Side-chain changes in a nanobody against ribonuclease VapC

The starting design is a nanobody modelled against a largely helical face of the bacterial ribonuclease VapC. Whether a change strengthens or weakens binding is a computed prediction, as is every structure here, and none has been checked by experiment.

Target sequence: MRFLLDTCVLSELLRAVPAQPVVDWIAAQEEVDLCISVLTVGEIHKGAEKVSDPARRTKIRKWLERDLTERFYGRILPIDIQVARVWGTVQAKAEANGRPMPAIDGLIAATAIAHDLTVVTRNTRDMEISGVSLLNPWTS

Starting nanobody: QLQLVESGGGLVQAGGSLRLSCTASGSTYSMGWFRQGPGKEREFVAVILNNGGAIYYVDSVKGRFTISRDNAKNTLYLQMNSLKSEDTAVYYCAAGYGGRMLFHYWGKGTRVTVSS

Modelled complex:
């Protein structure tokens, strides 16, 4: 495993016409190098629950429960004690510098640091203070 | 950019068999076959996932067609048996990275003609 995919990357692949640089970047990777956080599962589920069209909501739920869960089986990273300790360290440093991270972003960064991963995301600014390796496939 | 190259199309008598191949220039998550008959829209035929996952077929080919893949060679196969005239189409290889039925790259197609 080398890359922790943020929610925006997975959401992009669901679009009818996804950004070509994102698709090309994914296509260049080995499947075993890609992982996600349990928090990303939660964020996609929250996004599905907010969709007003029942047919589209059901489609996203089924995709999450069948496709995403099976694809990333054994590569969905939990928030365990190791991640929690890393989070405490990086969040304390961010706060000491007057730049606290939003809680979810801090936990994503901590997960990646704990597992020596690069976070793949469109918006790198929210996690920069953590010192985590970041990659934006929209601009790469 | 990922490239998909189909081969194995041709002319065959009804009741006959053909095997299609598609070679990908890199790794894929889902690979599948679509077909477009004369004057028709492109339709789904079959899909297989790269890590021993599910296989899905359109009802009209169940029991006659078998999809398989060789991940070491990045190659997708479609064994087509008991061919019928309605199987006449251009067959397209597709590859996807979003899910079982989300395809982002397409081959140029290979023609299959089933004569009565």
């Amino acid at each position: 495993m080398r890359f922790l995919l943020d929610t925006c990357v997975l959401s992009e692949l669901l679009r009818a016409v996804p950004a070509q640089p994102v698709v090309d970047w994914i296509a260049a990777q080995e499947e075993v190098d890609l992982c996600i956080s349990v928090l990303t599962v939660g964020e996609i589920h929250k996004g599905a629950e907010k969709v007003s069209d029942p047919a589209r909501r059901t489609k996203i739920r089924k995709w999450l429960e069948r496709d995403l869960t099976e694809r990333f089986y054994g590569r969905i990273l939990p928030i365990d004690i190791q991640v929690a300790r890393v989070w405490g360290t990086v969040q304390a440093k961010a706060e000491a510098n007057g730049r606290p991270m939003p809680a979810i972003d801090g936990l994503i960064a901590a997960t990646a640091i704990a597992h020596d991963l690069t976070v793949v995301t469109r918006n790198t600014r929210d996690m920069e203070i953590s010192g985590v390796s970041l990659l934006n496939p929209w601009t790469s | 950019q990922l490239q998909l190259v189909e081969s194995g199309g041709g002319l065959v008598q009804a009741g006959g068999s053909l095997r299609l191949s598609c070679t990908a220039s890199g790794s894929t998550y889902s690979m599948g076959w679509f077909r477009q008959g004369p004057g028709k829209e492109r339709e789904f035929v079959a899909v297989i996932l790269n890590n021993g996952g599910a296989i899905y077929y359109v009802d009209s080919v169940k029991g006659r067609f078998t999809i398989s893949r060789d991940n070491a060679k990045n190659t997708l196969y479609l064994q087509m048996n008991s061919l019928k005239s309605e199987d006449t189409a251009v067959y397209y290889c597709a590859a996807g990275y979003g899910g079982r039925m989300l395809f982002h790259y397409w081959g140029k197609g290979t023609r299959v003609t089933v004569s009565s």

Residues are numbered sequentially along each chain, without an antibody scheme. The nanobody leans mainly on CDR3, from Tyr97 to Tyr105. This loop covers a nonpolar target patch that includes Leu14, Val23, Ile26 and Ala27, and reaches a charged helix bearing Arg66, Asp67, Glu70 and Arg71. Tyr29 of CDR1 also meets that helix. Each design is made from, and compared with, the best so far, called the reference.

The first design carries Y105R. Binder Tyr105 lies against target Val23 and Ala27 and hydrogen-bonds to Asp24. Predicted affinity falls sharply, and the complex cannot be modelled reliably. Arginine could in principle pair with Asp24, but it probably covers the nonpolar surface less well than a ring.

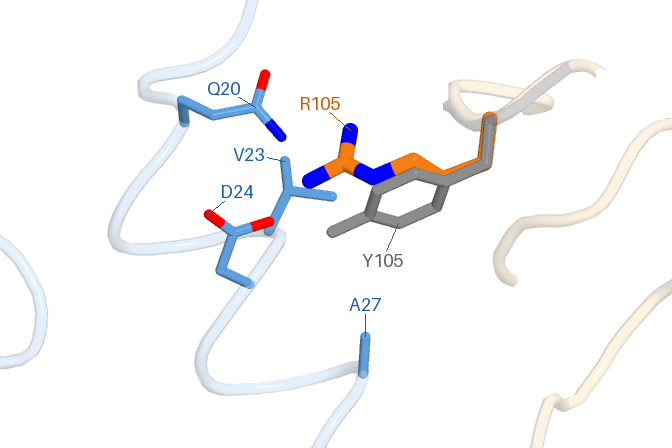
Y105R is overlaid on the reference pose, with the old side chain gray, the new one orange, and target residues including Val23, Asp24 and Ala27 blue. The close-ups each come from a single predicted structure, whose polar contacts are dashed; the description keeps to bonds found in a majority of the models.

G98F+R100Y introduces two aromatic rings. The backbone of binder Gly98 hydrogen-bonds to target Trp63, while binder Arg100 forms salt bridges with Asp67 and Glu70. This design badly underperforms in silico and has no dependable placement. Phenylalanine may crowd the close backbone approach, although the two effects cannot be separated.

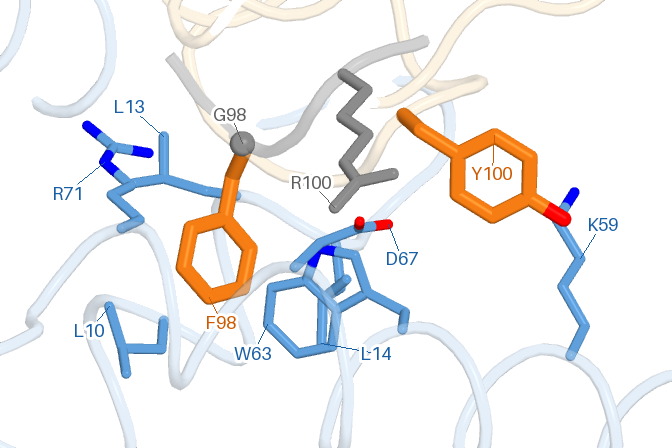
G98F+R100Y is shown with target Leu13, Trp63, Asp67 and Arg71.

Y97W+R100Y pairs the same replacement of the salt-bridging arginine with a change at binder Tyr97, which rests on target Ile26 and Ala27 and bonds through its backbone to Arg71. Predicted affinity is far lower. With the pose uncertain, an oversized tryptophan and the change at position 100 are both possible causes.

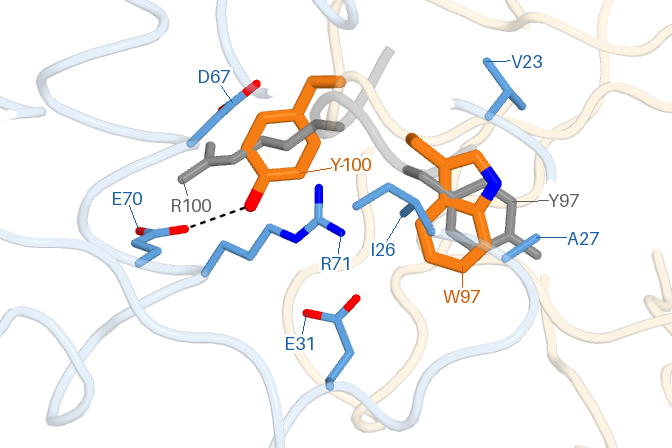
Y97W+R100Y appears beside target Ile26, Ala27, Asp67 and Glu70.

Y29G removes the binder ring that leans on target Arg71. The modelled interface deteriorates severely, leaving no trustworthy pose. Glycine offers no side chain for the arginine to lie against, and may also loosen CDR1.

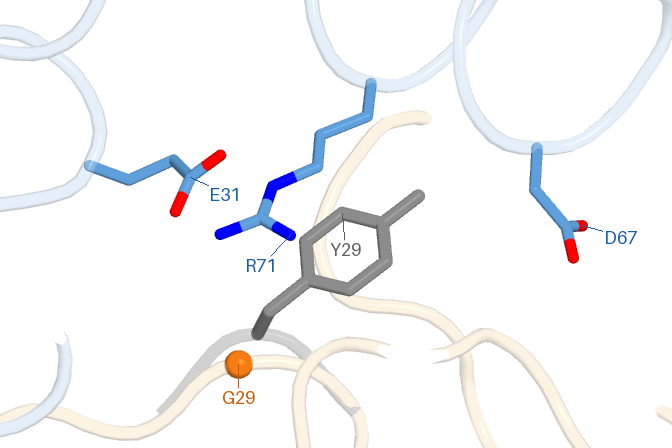
Y29G is overlaid on the reference pose near target Glu31, Asp67 and Arg71.

In Y97F+H104F, the ring over target Ile26 and Ala27 loses its hydroxyl, and binder His104 is replaced. That histidine touches target Pro18 and Val23 and hydrogen-bonds to the backbone of Leu13. The pair is expected to reduce affinity greatly, and its docking is unresolved. Phenylalanine cannot make the histidine's hydrogen bond, which is a plausible cost.

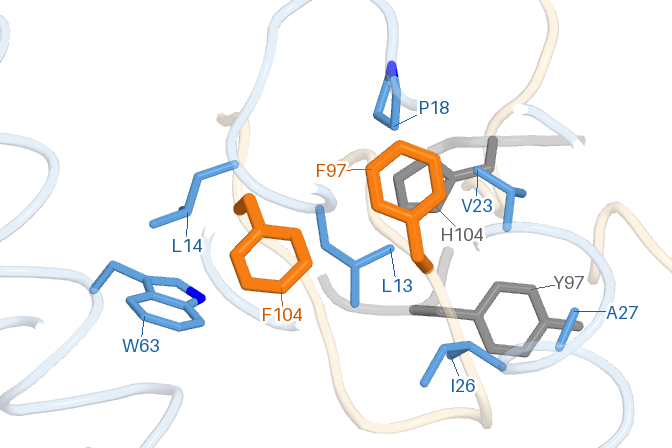
Y97F+H104F is drawn with target Leu13, Pro18, Ile26 and Ala27.

Y29L+R100N alters two binder residues facing the charged helix, the tyrosine on Arg71 and the arginine paired with Asp67 and Glu70. Predicted affinity drops steeply. No reliable contacts can be read, but these smaller side chains may leave too much of the helix uncovered.

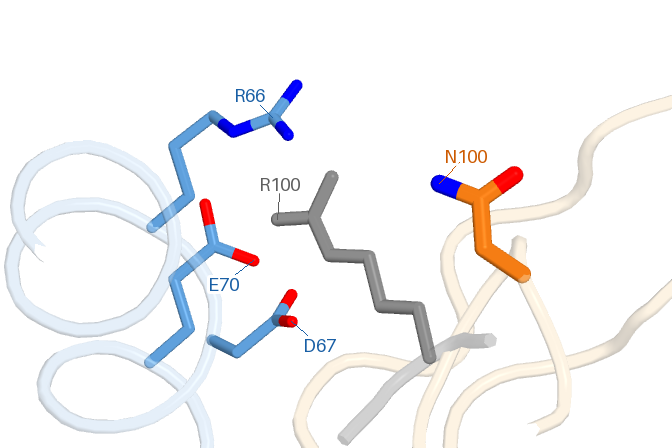
The R100N mutation is overlaid on the reference pose beside target Arg66, Asp67 and Glu70.

R100Y+H104F puts rings in place of that same arginine and of the histidine bonded to target Leu13. The design underperforms in silico by a wide margin, without a convincing pose. Loss of polar contacts at both sites could be responsible, though neither mutation is tested alone.

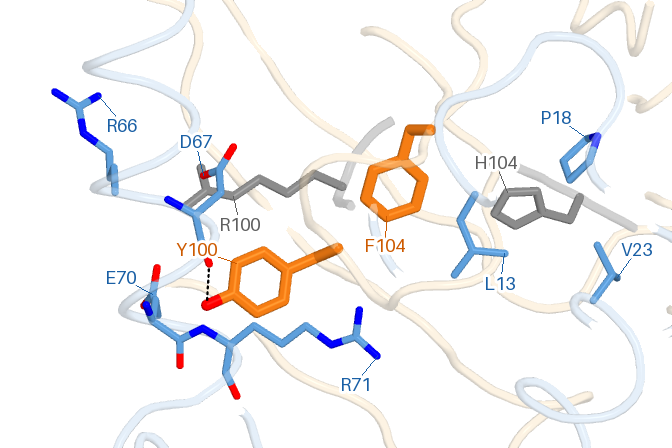
R100Y+H104F is shown among target Leu13, Pro18, Arg66 and Asp67.

Y29F takes only the hydroxyl from the binder tyrosine beside target Arg71. Predicted affinity is essentially unchanged, so the starting design remains the reference. Phe29 still lies against Arg71 and also touches target Glu31, suggesting that the ring matters more than the hydroxyl here.

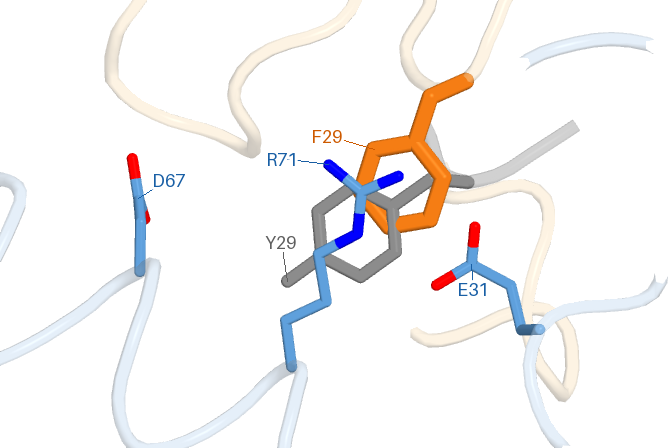
Y29F appears with target Glu31, Asp67 and Arg71.

G98V adds a branched side chain where the binder backbone bonds to target Trp63. Predicted affinity is lower, and the nanobody's placement becomes uncertain. Glycine probably permits a close approach, or a backbone conformation, that valine does not.

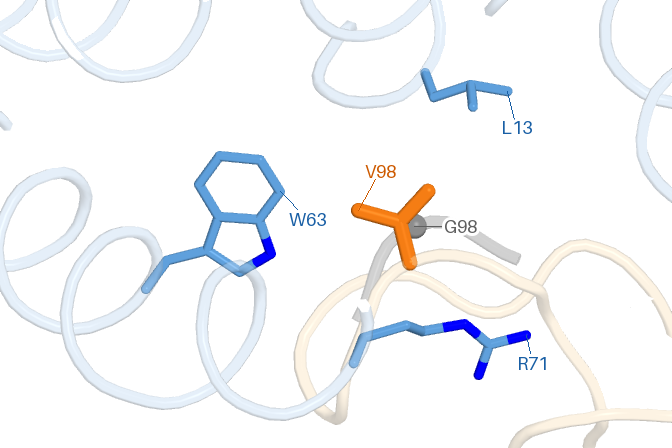
G98V is drawn near target Leu13, Trp63 and Arg71.

Y105G removes the binder side chain that meets target Val23, Asp24 and Ala27. This is expected to reduce affinity greatly, and no credible pose emerges. Taken with Y105R, it suggests that the site favors tyrosine's combination of a flat surface and a polar tip.

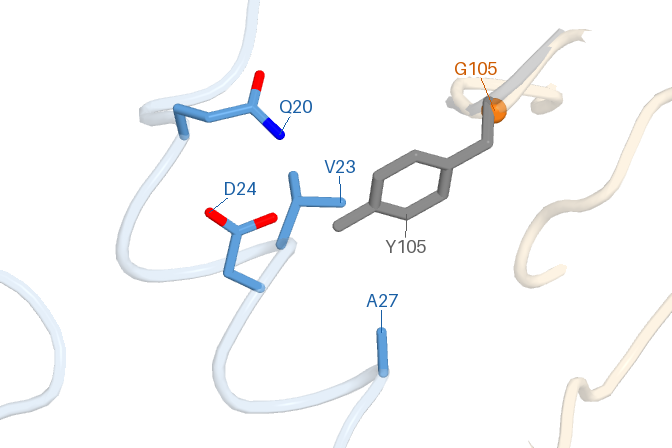
Y105G is overlaid on the reference pose by target Val23, Asp24 and Ala27.

Y97F+L102N changes the binder tyrosine on target Ile26 and Ala27 and the binder leucine on target Leu14. The modelled interface improves, and this design becomes the reference. Phe97 keeps the packing and the backbone bond to Arg71, while Asn102 only grazes Leu13 and Leu14. These contacts do not explain the gain, and neither mutation can take sole credit. The hydroxyl at position 97 does appear dispensable, making H104F the likelier culprit in Y97F+H104F.

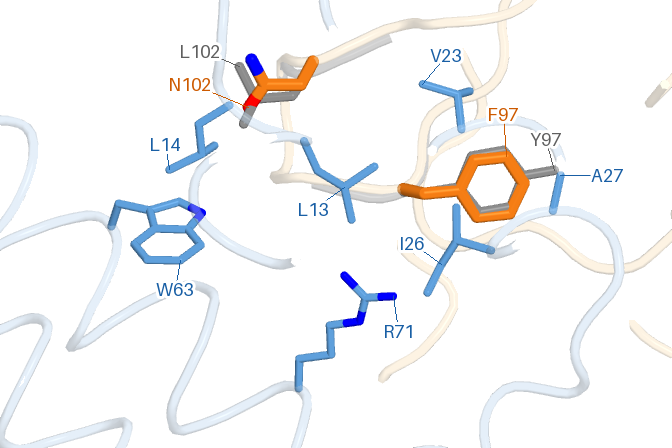
Y97F+L102N is shown with target Leu13, Leu14, Ile26 and Ala27.

On this background, Y29D swaps the ring against target Arg71 for a carboxylate. Predicted affinity falls a long way, and the binding geometry is unresolved. Although the charges are complementary, aspartate is short and costly to desolvate, and might be repelled by nearby target Glu31 and Asp67.

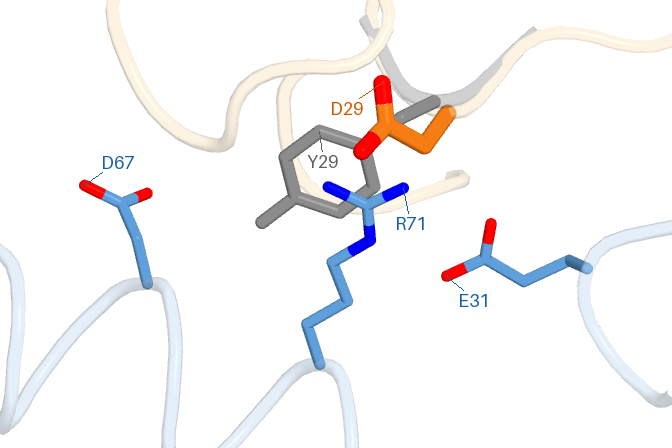
Y29D is overlaid on the reference pose among target Glu31, Asp67 and Arg71.

Y29D+Y105N puts small polar residues in place of the binder tyrosines on target Arg71 and on Val23, Asp24 and Ala27. The modelled interface deteriorates drastically, with no dependable pose. Y29D already does this alone, so little can be concluded about the asparagine.

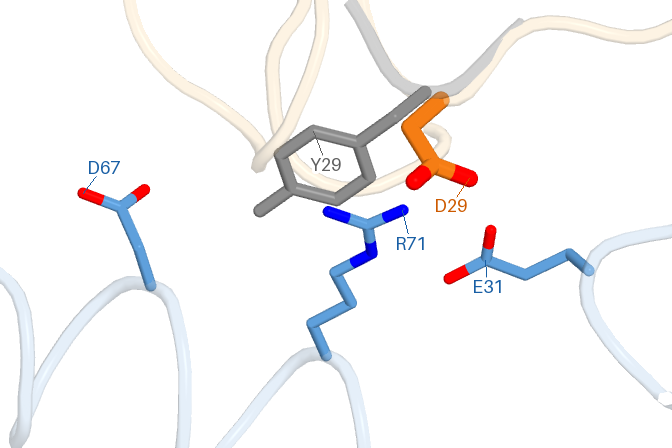
The Y29D mutation of this pair is overlaid on the reference pose near target Glu31, Asp67 and Arg71.

T28A trims a CDR1 threonine that has no persistent contact with the target. Predicted affinity rises, and the mutation joins Y97F+L102N in the reference. Ala28 makes no steady contact either, and binder Ser27 loses a hydrogen bond to the backbone of target Gln29. The contacts leave the gain unexplained, though a change in the loop's preferred shape is possible.

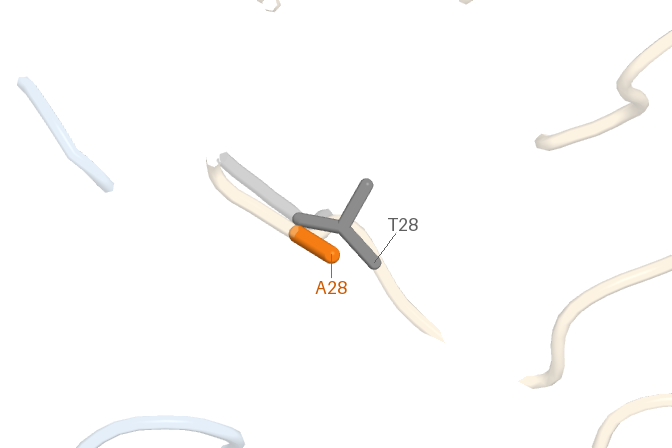
T28A is shown with no target residue close enough to draw.

Y29R places a long, positive side chain where the binder tyrosine meets target Arg71. The design underperforms in silico and is not kept. Arg29 forms a salt bridge with Asp67 and still lies against Arg71, but now brings like charges together. Elsewhere, binder Asn102 gains a hydrogen bond to the backbone of target Leu14, and binder Gly98 loses its bond to Trp63. The repulsion and the lost bond may outweigh the additions.

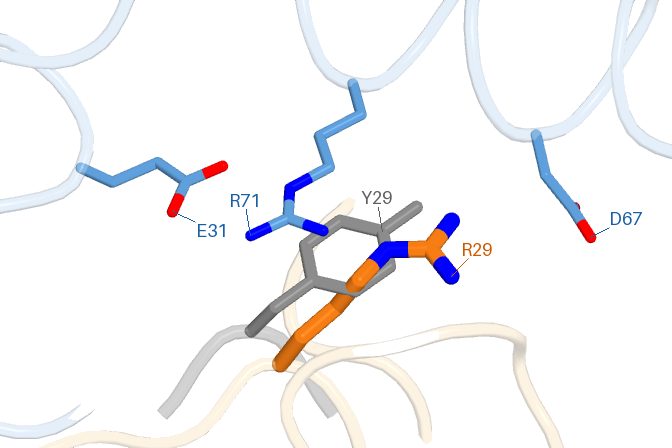
Y29R appears beside target Glu31, Asp67 and Arg71.

R100F replaces the binder arginine that pairs with target Asp67 and Glu70 and sits near Arg66. Predicted affinity is far higher, making this the new reference. Phe100 gives up the salt bridges, keeps the backbone hydrogen bond to Asp67 and lies against Arg66. Binder Leu49 now touches Arg66 too, binder Tyr56 hydrogen-bonds to it, and binder Tyr29 settles against Asp67. Removing a like charge probably lets the nanobody close around Arg66, which may be worth more than salt bridges competing with water. The similar R100Y only ever appears with other mutations on the starting background, so its poor showing could reflect that company or its extra hydroxyl.

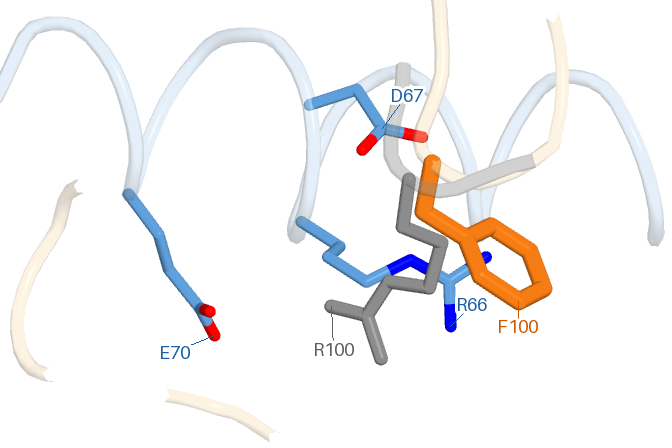
R100F is drawn with target Arg66, Asp67 and Glu70.

The best design overall is therefore T28A+Y97F+R100F+L102N. It far outperforms the starting nanobody in silico, and its interface is modelled with confidence.

Final nanobody: QLQLVESGGGLVQAGGSLRLSCTASGSAYSMGWFRQGPGKEREFVAVILNNGGAIYYVDSVKGRFTISRDNAKNTLYLQMNSLKSEDTAVYYCAAGFGGFMNFHYWGKGTRVTVSS

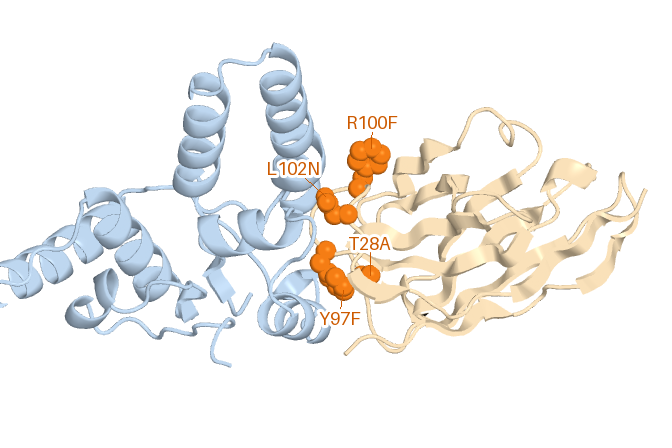
The whole final complex shows the target in pale blue and the binder in pale orange, with the side chains of T28A+Y97F+R100F+L102N as orange spheres.

Along VapC's charged helix, the predictions favor aromatic binder side chains over charged ones: phenylalanine at position 100 against Arg66, supported by binder Leu49 and Tyr56, and a ring at position 29 against Arg71. Phenylalanine matches tyrosine at 29 in the starting design, though in the final model Tyr29 also hydrogen-bonds to target Asp67 and the backbone of Arg66. Glycine is favored at 98, where the binder backbone bonds to Trp63 and Arg71.

Over the nonpolar patch, the models favor Phe97 on target Ile26 and Ala27, together with rings that both pack and hydrogen-bond, namely His104 at target Leu13 and Tyr105 at Val23, Asp24 and Ala27. Binder Ala28 helps for unclear reasons, and Asn102, which rests on target Leu14 in the final model, is supported only alongside Phe97. The predictions argue against bulk at 98, against small or charged replacements for the tyrosines at 29 and 105, and against a positive charge beside the target's arginines, even where it offers a salt bridge.